# Mutational analysis of a nanobody designed against nucleoid-associated protein GX702_12770

The target is nucleoid-associated protein GX702_12770 from the Terrabacteria group, possibly a single domain of it.

Target sequence: MGSKGKRRFKAPKGPGGNMMRQLEELQNQMAQAQSSLEEETVTVSVGGGAITVVMSGTQELKSIKIQPEVVDPEDVEMLQDLIVAAIKEAQNKSQELAASKLGPLAGGIDIPGLF

Starting nanobody (VHH), numbered sequentially: QVQLQQSGGGLVQAGGSLRLSCAASGRTLRRYEVGWFRQAPGKEREFVGGILWSVGYTTYADSVRGRFTISRDDAKATVYLQMNSLKPEDTAVYYCATTPVGQALDADNGYNIWGQGTQVTVSS

Structure prediction before any mutation:
């Protein structure tokens, strides 16, 4: 079996070749998912709509809307608590969105260092 | 520890009015959200409306907006639900609930102190 140059070009690749194609495909799928997440958003409201936050799937805060009725100079701490709660929930929903897009990709292939 | 005591309710004809009360004991509600909820037989509990105590900011479910009004009396540590233009579909057990501001993440999640419930029955 010494003359395998021609067969090597025509023969199916061994397990290493299949692994490299799977890794390239995964990298492409992850890049597309990441790009999509930059454009997708989650919207969170707390305090019955007192604070509304919009955040991307990549954790970028896009906007915050504050109802004037909850702005009280004599109780700034309440406003701060509402804002912190809104941002925390937006971060959670953003992580869930990313997990829904990236989780299936990671769960199908065990790649060290990917997550 | 905050405890909630509800009162009001009863039987009323369609088009009528009722006022529910929810009195807090144990501590002030200054840094609390108070929500009103209702549960009809065989249905899931639903949000009716809420108030941020310190500033009086209110919100309402679409099904009751314009008919129900939430108010509070700071001196009595009491929240009221004024229900006007009542319909048979408003028949339910009504609950008030409270939690520190920022802990209620959606309509009925994060409220951890509940009143005992008050029956409201609206006849045709």
């Amino acid at each position: 079996m010494g003359s395998k140059g021609k067969r090597r070009f025509k023969a199916p690749k061994g397990p290493g070749g299949n692994m490299m194609r799977q890794l390239e495909e995964l990298q492409n799928q992850m890049a597309q998912a990441q790009s999509s997440l930059e454009e997708e958003t989650v919207t969170v409201s707390v305090g019955g709509g007192a604070i509304t936050v919009v955040m991307s799937g990549t954790q970028e805060l896009k906007s915050i809307k504050i109802q004037p009725e909850v702005v009280d100079p004599e109780d700034v701490e309440m406003l701060q608590d509402l804002i912190v709660a809104a941002i925390k929930e937006a971060q959670n929903k953003s992580q869930e969105l990313a997990a829904s897009k990236l989780g299936p990709l990671a769960g199908g292939i065990d790649i060290p260092g990917l997550f | 520890q905050v405890q909630l005591q509800q009162s009001g309710g009863g039987l009323v004809q369609a088009g009528g009015s009722l006022r529910l009360s929810c009195a807090a004991s144990g501590r002030t509600l200054r840094r609390y959200e108070v929500g009103w909820f209702r549960q009809a037989p065989g249905k899931e509990r639903e949000f009716v409306g809420g108030i941020l105590w310190s500033v009086g900011y209110t919100t309402y479910a679409d099904s009751v907006r314009g008919r129900f009004t939430i108010s509070r009396d700071d001196a009595k540590a009491t929240v009221y639900l004024q229900m006007n233009s009542l319909k048979p579909e408003d028949t339910a057990v009504y609950y008030c609930a409270t939690t520190p501001v920022g802990q209620a993440l959606d309509a009925d999640n994060g409220y951890n102190i509940w009143g005992q419930g008050t029956q409201v029955t609206v006849s045709s």

All structures and binding effects described here are computed predictions, not measurements.

## 1. Candidate A104->L

Predicted binding worsens with A104->L in CDR3. The binder's A104 has no stable contact with the target, and the leucine variant cannot be placed with confidence, so contacts do not explain the loss. The starting design remains the parent, the design on which the next mutation is made.

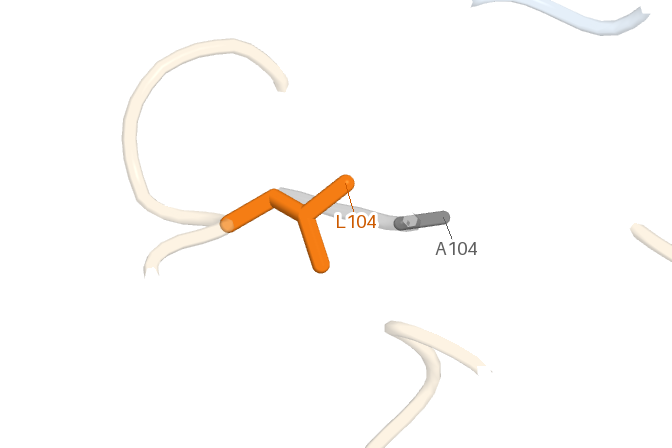
A104->L is overlaid on the parent's pose, with the old side chain gray and the new one orange; target residues are blue in close-ups, but none is near enough to appear here. In every panel, a dashed line is a polar contact in that particular model; the text follows the consensus of the predictions, so the two can differ.

## 2. Candidate L105->P

Relative to the parent, L105->P weakens the modelled association. In the parent, this CDR3 leucine rests against target E89, whereas the variant has no reliable pose. Proline shortens the side chain and restricts the backbone, either of which could disturb the loop. L105 is retained.

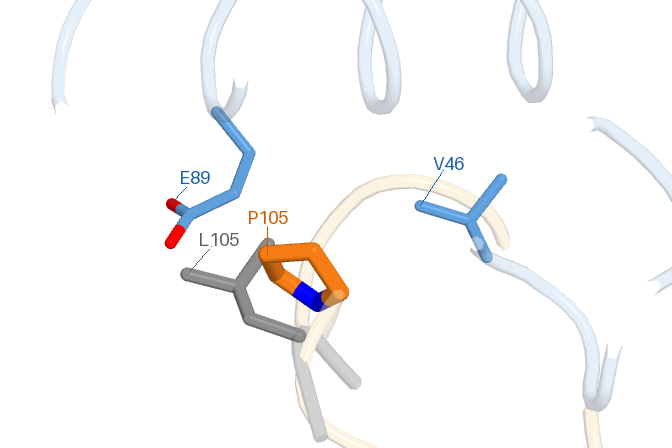
L105->P is shown with target V46 and E89.

## 3. Candidate R31->H, T59->N

The comparison of R31->H plus T59->N with the parent returns a better prediction. In CDR1, R31 forms salt bridges with target D75, E77 and D81 and lies against E77 and M78. H31 instead hydrogen-bonds to D75 and packs against D75 and M78. In CDR2, N59 contacts target G48 as threonine does.

A compact polar ring may fit this acidic patch well enough to offset the lost salt bridges, but neither mutation is tested alone. Both enter the parent.

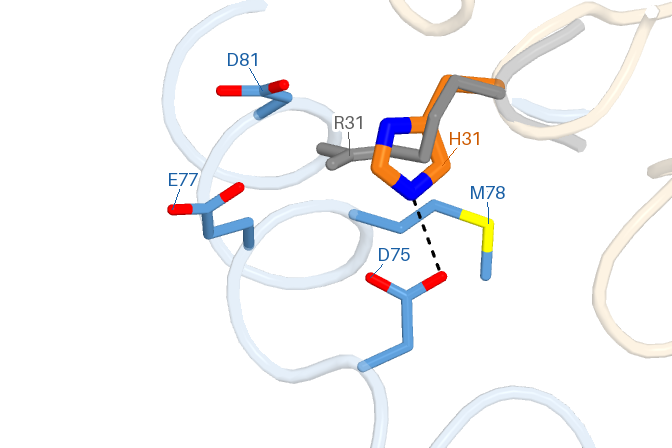
R31->H is shown with target D75, E77, M78 and D81.

## 4. Candidate S54->L, V101->I

Together, S54->L and V101->I make the nanobody a poorer predicted binder. In the parent, S54 in CDR2 hydrogen-bonds to target D75, and V101 in CDR3 sits against target M78. Leucine cannot make that hydrogen bond, and isoleucine adds bulk, but without a dependable pose neither can be singled out. The pair is discarded.

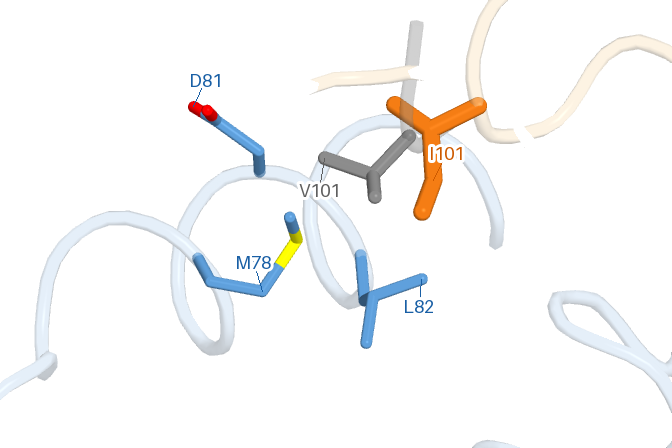
V101->I is shown with target M78, D81 and L82.

## 5. Candidate E33->N, L105->Y

Given E33->N and L105->Y, the expected binding is greatly diminished. The binder's E33, in CDR1, only grazes target G47, G48 and L82, while L105 contacts target E89. No convincing pose emerges for the variant, leaving open whether the lost charge, the bulky ring or both are responsible. The parent stands.

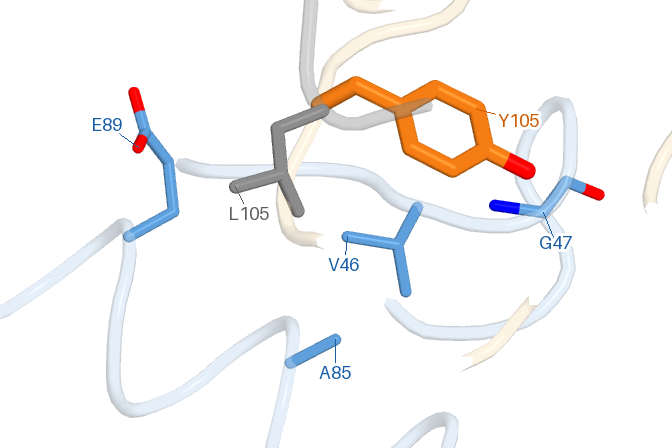
L105->Y is shown with target V46, G47, A85 and E89.

## 6. Candidate E33->Q, N59->S

Predicted binding worsens sharply with E33->Q and N59->S, and the complex again has no trustworthy pose. Glutamine keeps the size of the binder's E33 without its charge, and serine shortens the side chain that meets target G48.

This candidate and the previous one both neutralize E33. The glutamate may therefore matter more than its marginal contacts imply, perhaps by supporting the binder's loops, although each candidate carries a second mutation. E33 and N59 are retained.

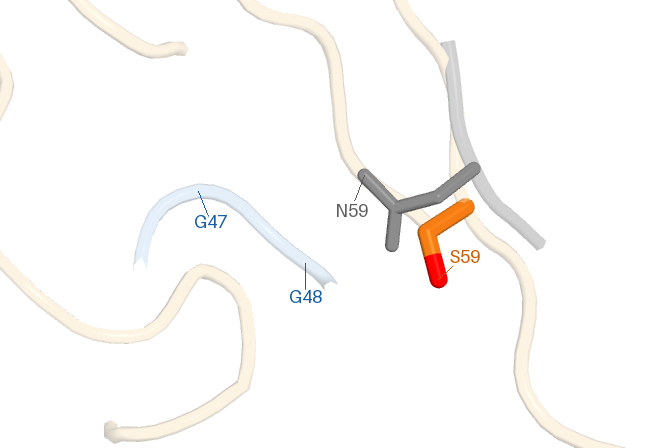
N59->S is shown with target G47 and G48.

## 7. Candidate G102->R, L105->K

Relative to the parent, G102->R with L105->K strengthens the modelled association. In CDR3, G102 only brushes target L82 and A85, whereas R102 lies along target D81 and V84 and forms a salt bridge with D81. K105 preserves the contact with target E89 and brings a positive charge to that acidic residue.

Elsewhere, binder L52, V101 and D106 gain contacts with target L82, D81 and V44, respectively, while binder V55 loses target M78 and binder Y57 loses target G49. Long basic side chains plausibly suit this acidic helix because they offer both nonpolar surface and complementary charge. Both mutations are carried forward.

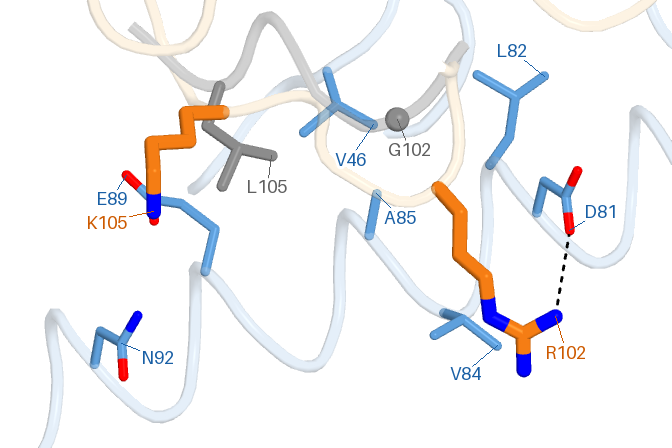
L105->K and G102->R are shown with target V46, D81, L82, V84, A85, E89 and N92.

## 8. Candidate A104->L

For A104->L against the current parent, the computed result is better. The binder's A104 now skims target V46 and A85, and leucine extends far enough to pack against V46. Binder Y57 also gains a hydrogen bond to the backbone of target G48, while binder L52 loses contact with target G47.

The same mutation is unfavorable in candidate 1, where position 104 has no stable contact. The intervening mutations may have seated CDR3 so that a larger hydrophobic side chain becomes useful. L104 joins the parent.

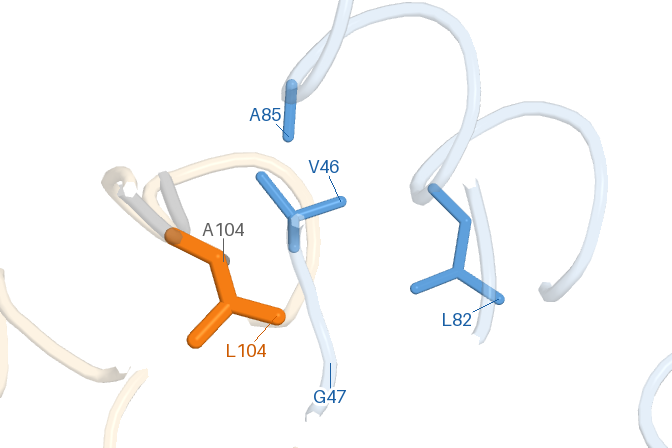
A104->L is shown with target V46, G47, L82 and A85.

## 9. Candidate Y57->F, P100->L

Combining Y57->F with P100->L makes the nanobody a poorer predicted binder. In CDR2, F57 keeps the ring's contacts with target A50, Q67, E69 and V70 but loses the hydrogen bond to the G48 backbone. Binder H31 also stops packing against target D75.

Neither proline nor leucine at CDR3 position 100 touches the target consistently, so any effect there is probably on loop shape. This candidate alone cannot separate the two mutations, and neither is kept.

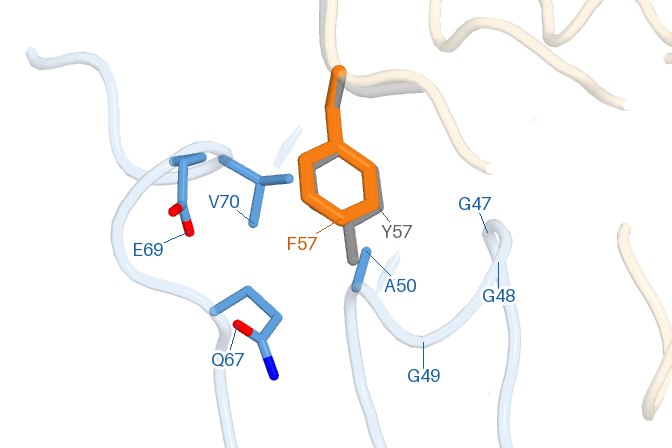
Y57->F is shown with target G47, G48, G49, A50, Q67, E69 and V70.

## 10. Candidate R102->N

Given R102->N, the expected binding is diminished. In this parent, R102 packs against target D81 and V84, although the earlier salt bridge is no longer evident. Asparagine still meets D81 but does not reach V84. The loss probably reflects a shorter side chain, the removal of positive charge near an acidic surface, or both. R102 stays.

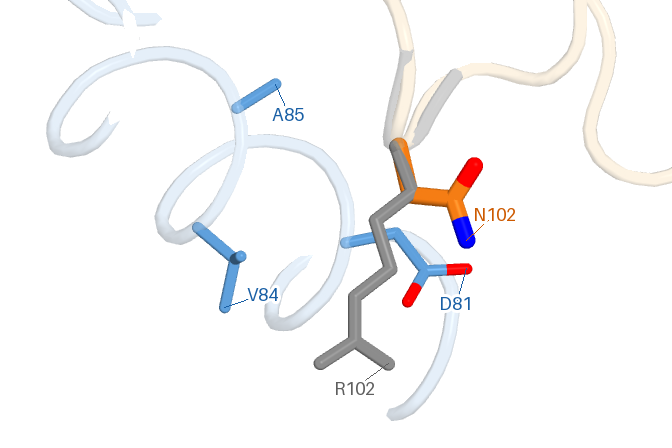
R102->N is shown with target D81, V84 and A85.

## 11. Candidate S54->G, A107->G

Predicted binding holds roughly steady with S54->G and A107->G. Glycine at binder position 54 gives up the hydrogen bond to target D75 and only grazes M78. In CDR3, position 107 remains in marginal contact with target S45, and in CDR2, L52 regains target G47. The serine's hydrogen bond thus appears dispensable in this combination. The parent is unchanged.

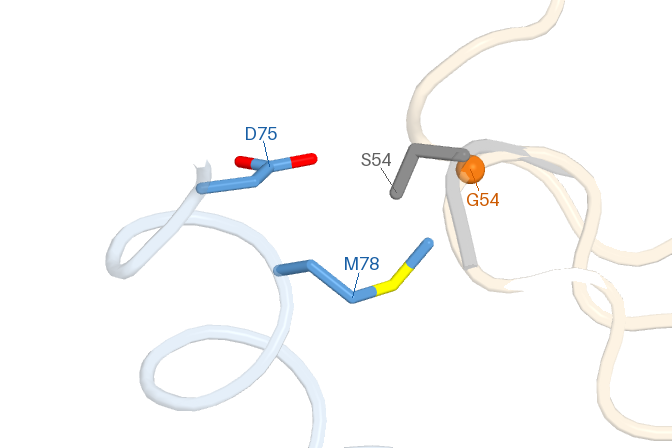
S54->G is shown with target D75 and M78.

## 12. Candidate S54->R, A107->G

Relative to the parent, S54->R with A107->G leaves the modelled association essentially unaltered. R54 replaces the serine's hydrogen bond with salt bridges to target D72 and D75, and it packs against D75 and M78. Binder G107 again only skims target S45.

With G107 present in both candidates, arginine and glycine at position 54 fare alike. The cost of desolvating the charges and ordering a flexible side chain may cancel the new interactions. Neither mutation is adopted.

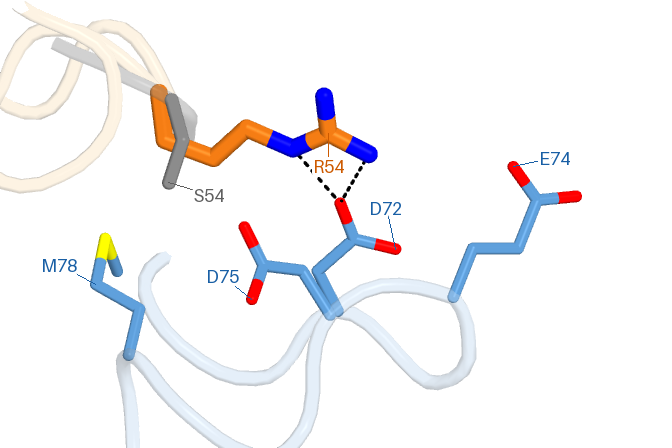
S54->R is shown with target D72, E74, D75 and M78.

## 13. Candidate Y57->F

Y57->F alone, compared with the parent, gives an approximately equivalent prediction. The ring still lies against target A50, Q67, E69 and V70. The hydrogen bond to the G48 backbone disappears, and binder L52 regains target G47.

The hydroxyl therefore seems to add little. By inference, the loss in candidate 9 comes from P100->L, alone or in combination with F57. The parent keeps Y57.

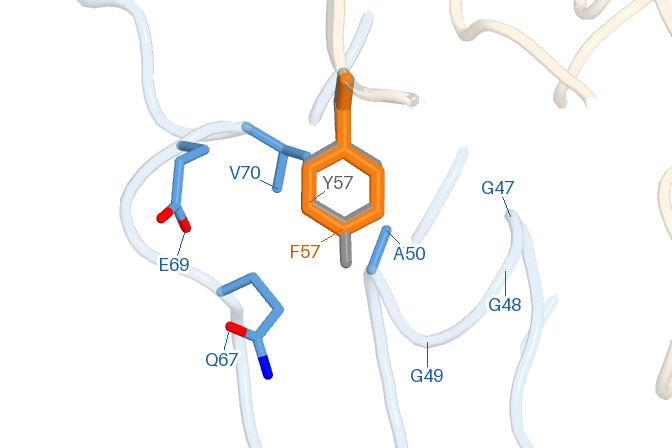
Y57->F is shown with target G47, G48, G49, A50, Q67, E69 and V70.

## 14. Candidate H31->K, R102->W

H31->K and R102->W together make the nanobody a far poorer predicted binder. H31 hydrogen-bonds to target D75 and packs against D75, E77 and M78. K31 forms salt bridges with E77 and D81 but keeps only the E77 packing. W102 merely brushes target D81 and A85, giving up the arginine's close fit against D81 and V84.

The new salt bridges apparently do not compensate for the contacts lost at both sites, though the share of each mutation is unresolved. Both are discarded.

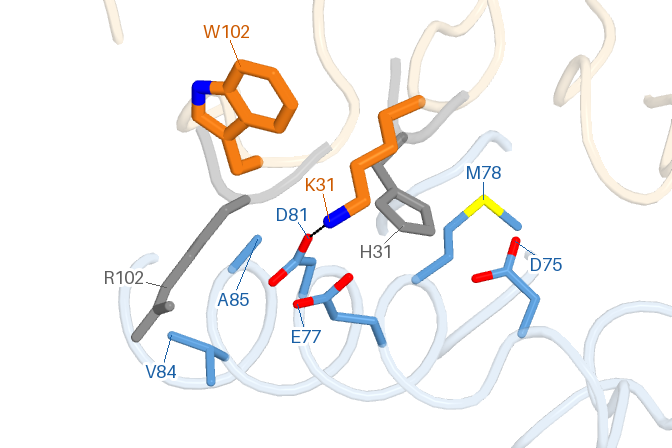
H31->K and R102->W are shown with target D75, E77, M78, D81, V84 and A85.

## 15. Candidate Y57->F, L104->F

Given Y57->F and L104->F, the expected binding is diminished. F57 loses the hydrogen bond to target G48, keeps its packing and adds G49, while binder L52 regains target G47. F104 still contacts target V46, but its neighbors shift. Binder K105 loses target E89, and binder D106 leaves target V44 and sits close to the like charge of E89.

Because Y57->F alone is about neutral, L104->F is the likelier cause, perhaps because its rigid ring displaces the adjoining CDR3 residues. The parent is retained.

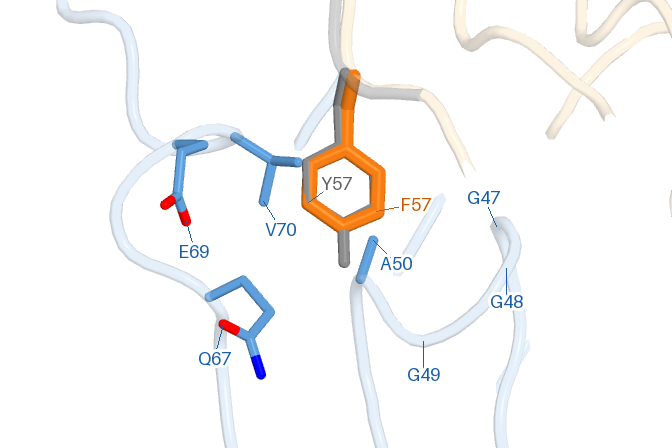
Y57->F is shown with target G47, G48, G49, A50, Q67, E69 and V70.

## 16. Candidate N109->K

Predicted binding is about the same with N109->K. Neither side chain at this CDR3 position makes a lasting contact with the target. Added positive charge seems to offer little at a distance from the acidic surface, and N109 stays.

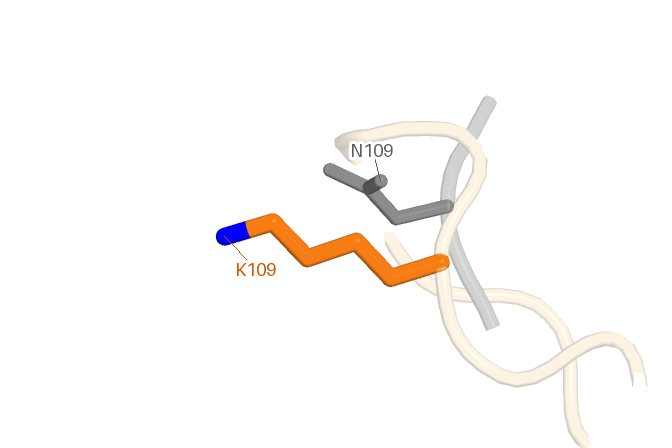
N109->K is shown, with no target residue near enough to be drawn.

## 17. Candidate R102->T

Relative to the parent, R102->T weakens the modelled association. Like asparagine, threonine keeps the contact with target D81 but loses V84, and binder S54 also loses its hydrogen bond to target D75. Both short, neutral replacements are consistent with a preference for arginine's reach and charge. R102 is retained.

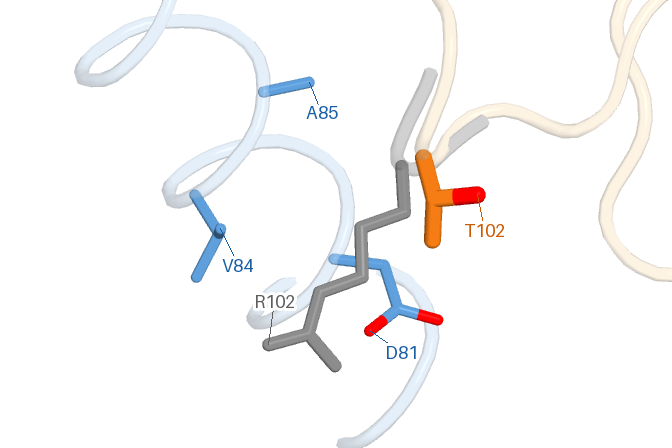
R102->T is shown with target D81, V84 and A85.

## Final design

The best design overall is candidate 8, which carries R31->H, T59->N, G102->R, A104->L and L105->K. Its predicted binding is far better than that of the starting nanobody, and its interface is modelled with moderate confidence.

Final sequence: QVQLQQSGGGLVQAGGSLRLSCAASGRTLRHYEVGWFRQAPGKEREFVGGILWSVGYTNYADSVRGRFTISRDDAKATVYLQMNSLKPEDTAVYYCATTPVRQLKDADNGYNIWGQGTQVTVSS

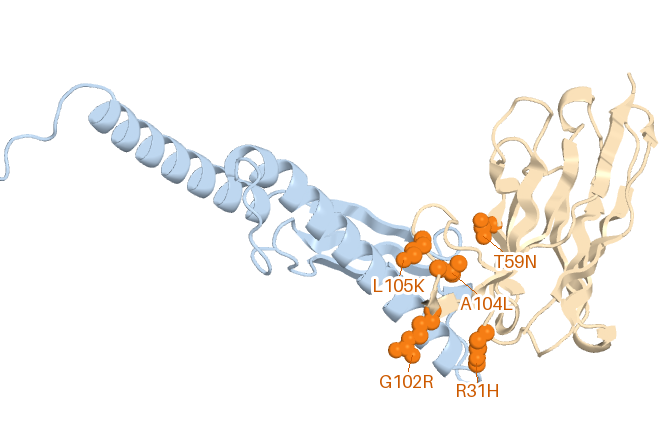
The final complex is shown with the target pale blue, the binder pale orange and the side chains that differ from the start as orange spheres.

## What the predictions favor against this target

The predictions favor a CDR3 that covers the target's acidic helix and the neighboring strand. Binder V101 lies against target M78, D81 and L82. Position 102 is best served by arginine, which spans D81 and V84, and position 104 by leucine against V46, provided the earlier mutations are in place. K105, introduced together with R102, meets target E89. Binder D106 packs against target V44 and E89, hydrogen-bonds to the S45 backbone and bonds to E89 through its own backbone.

In CDR1, R30 forms a salt bridge with target D75, and the compact, polar H31 covers D75, E77 and M78. In CDR2, L52 and V55 supply nonpolar contacts to target L82 and V70, and N59 meets G48. Position 57 accepts either tyrosine or phenylalanine against target A50, Q67, E69 and V70. Position 54 tolerates glycine or arginine, at least alongside G107.

The predictions disfavor short, neutral side chains at binder position 102 and proline at 105. Evidence from paired mutations also argues against aromatic residues at 102, 104 and 105, and against replacing P100 or neutralizing E33, even though these last two have little or no direct contact. Extra salt bridges or distant positive charge do not by themselves improve predicted binding. Basic side chains appear most useful where they also fit closely along the target's acidic helix.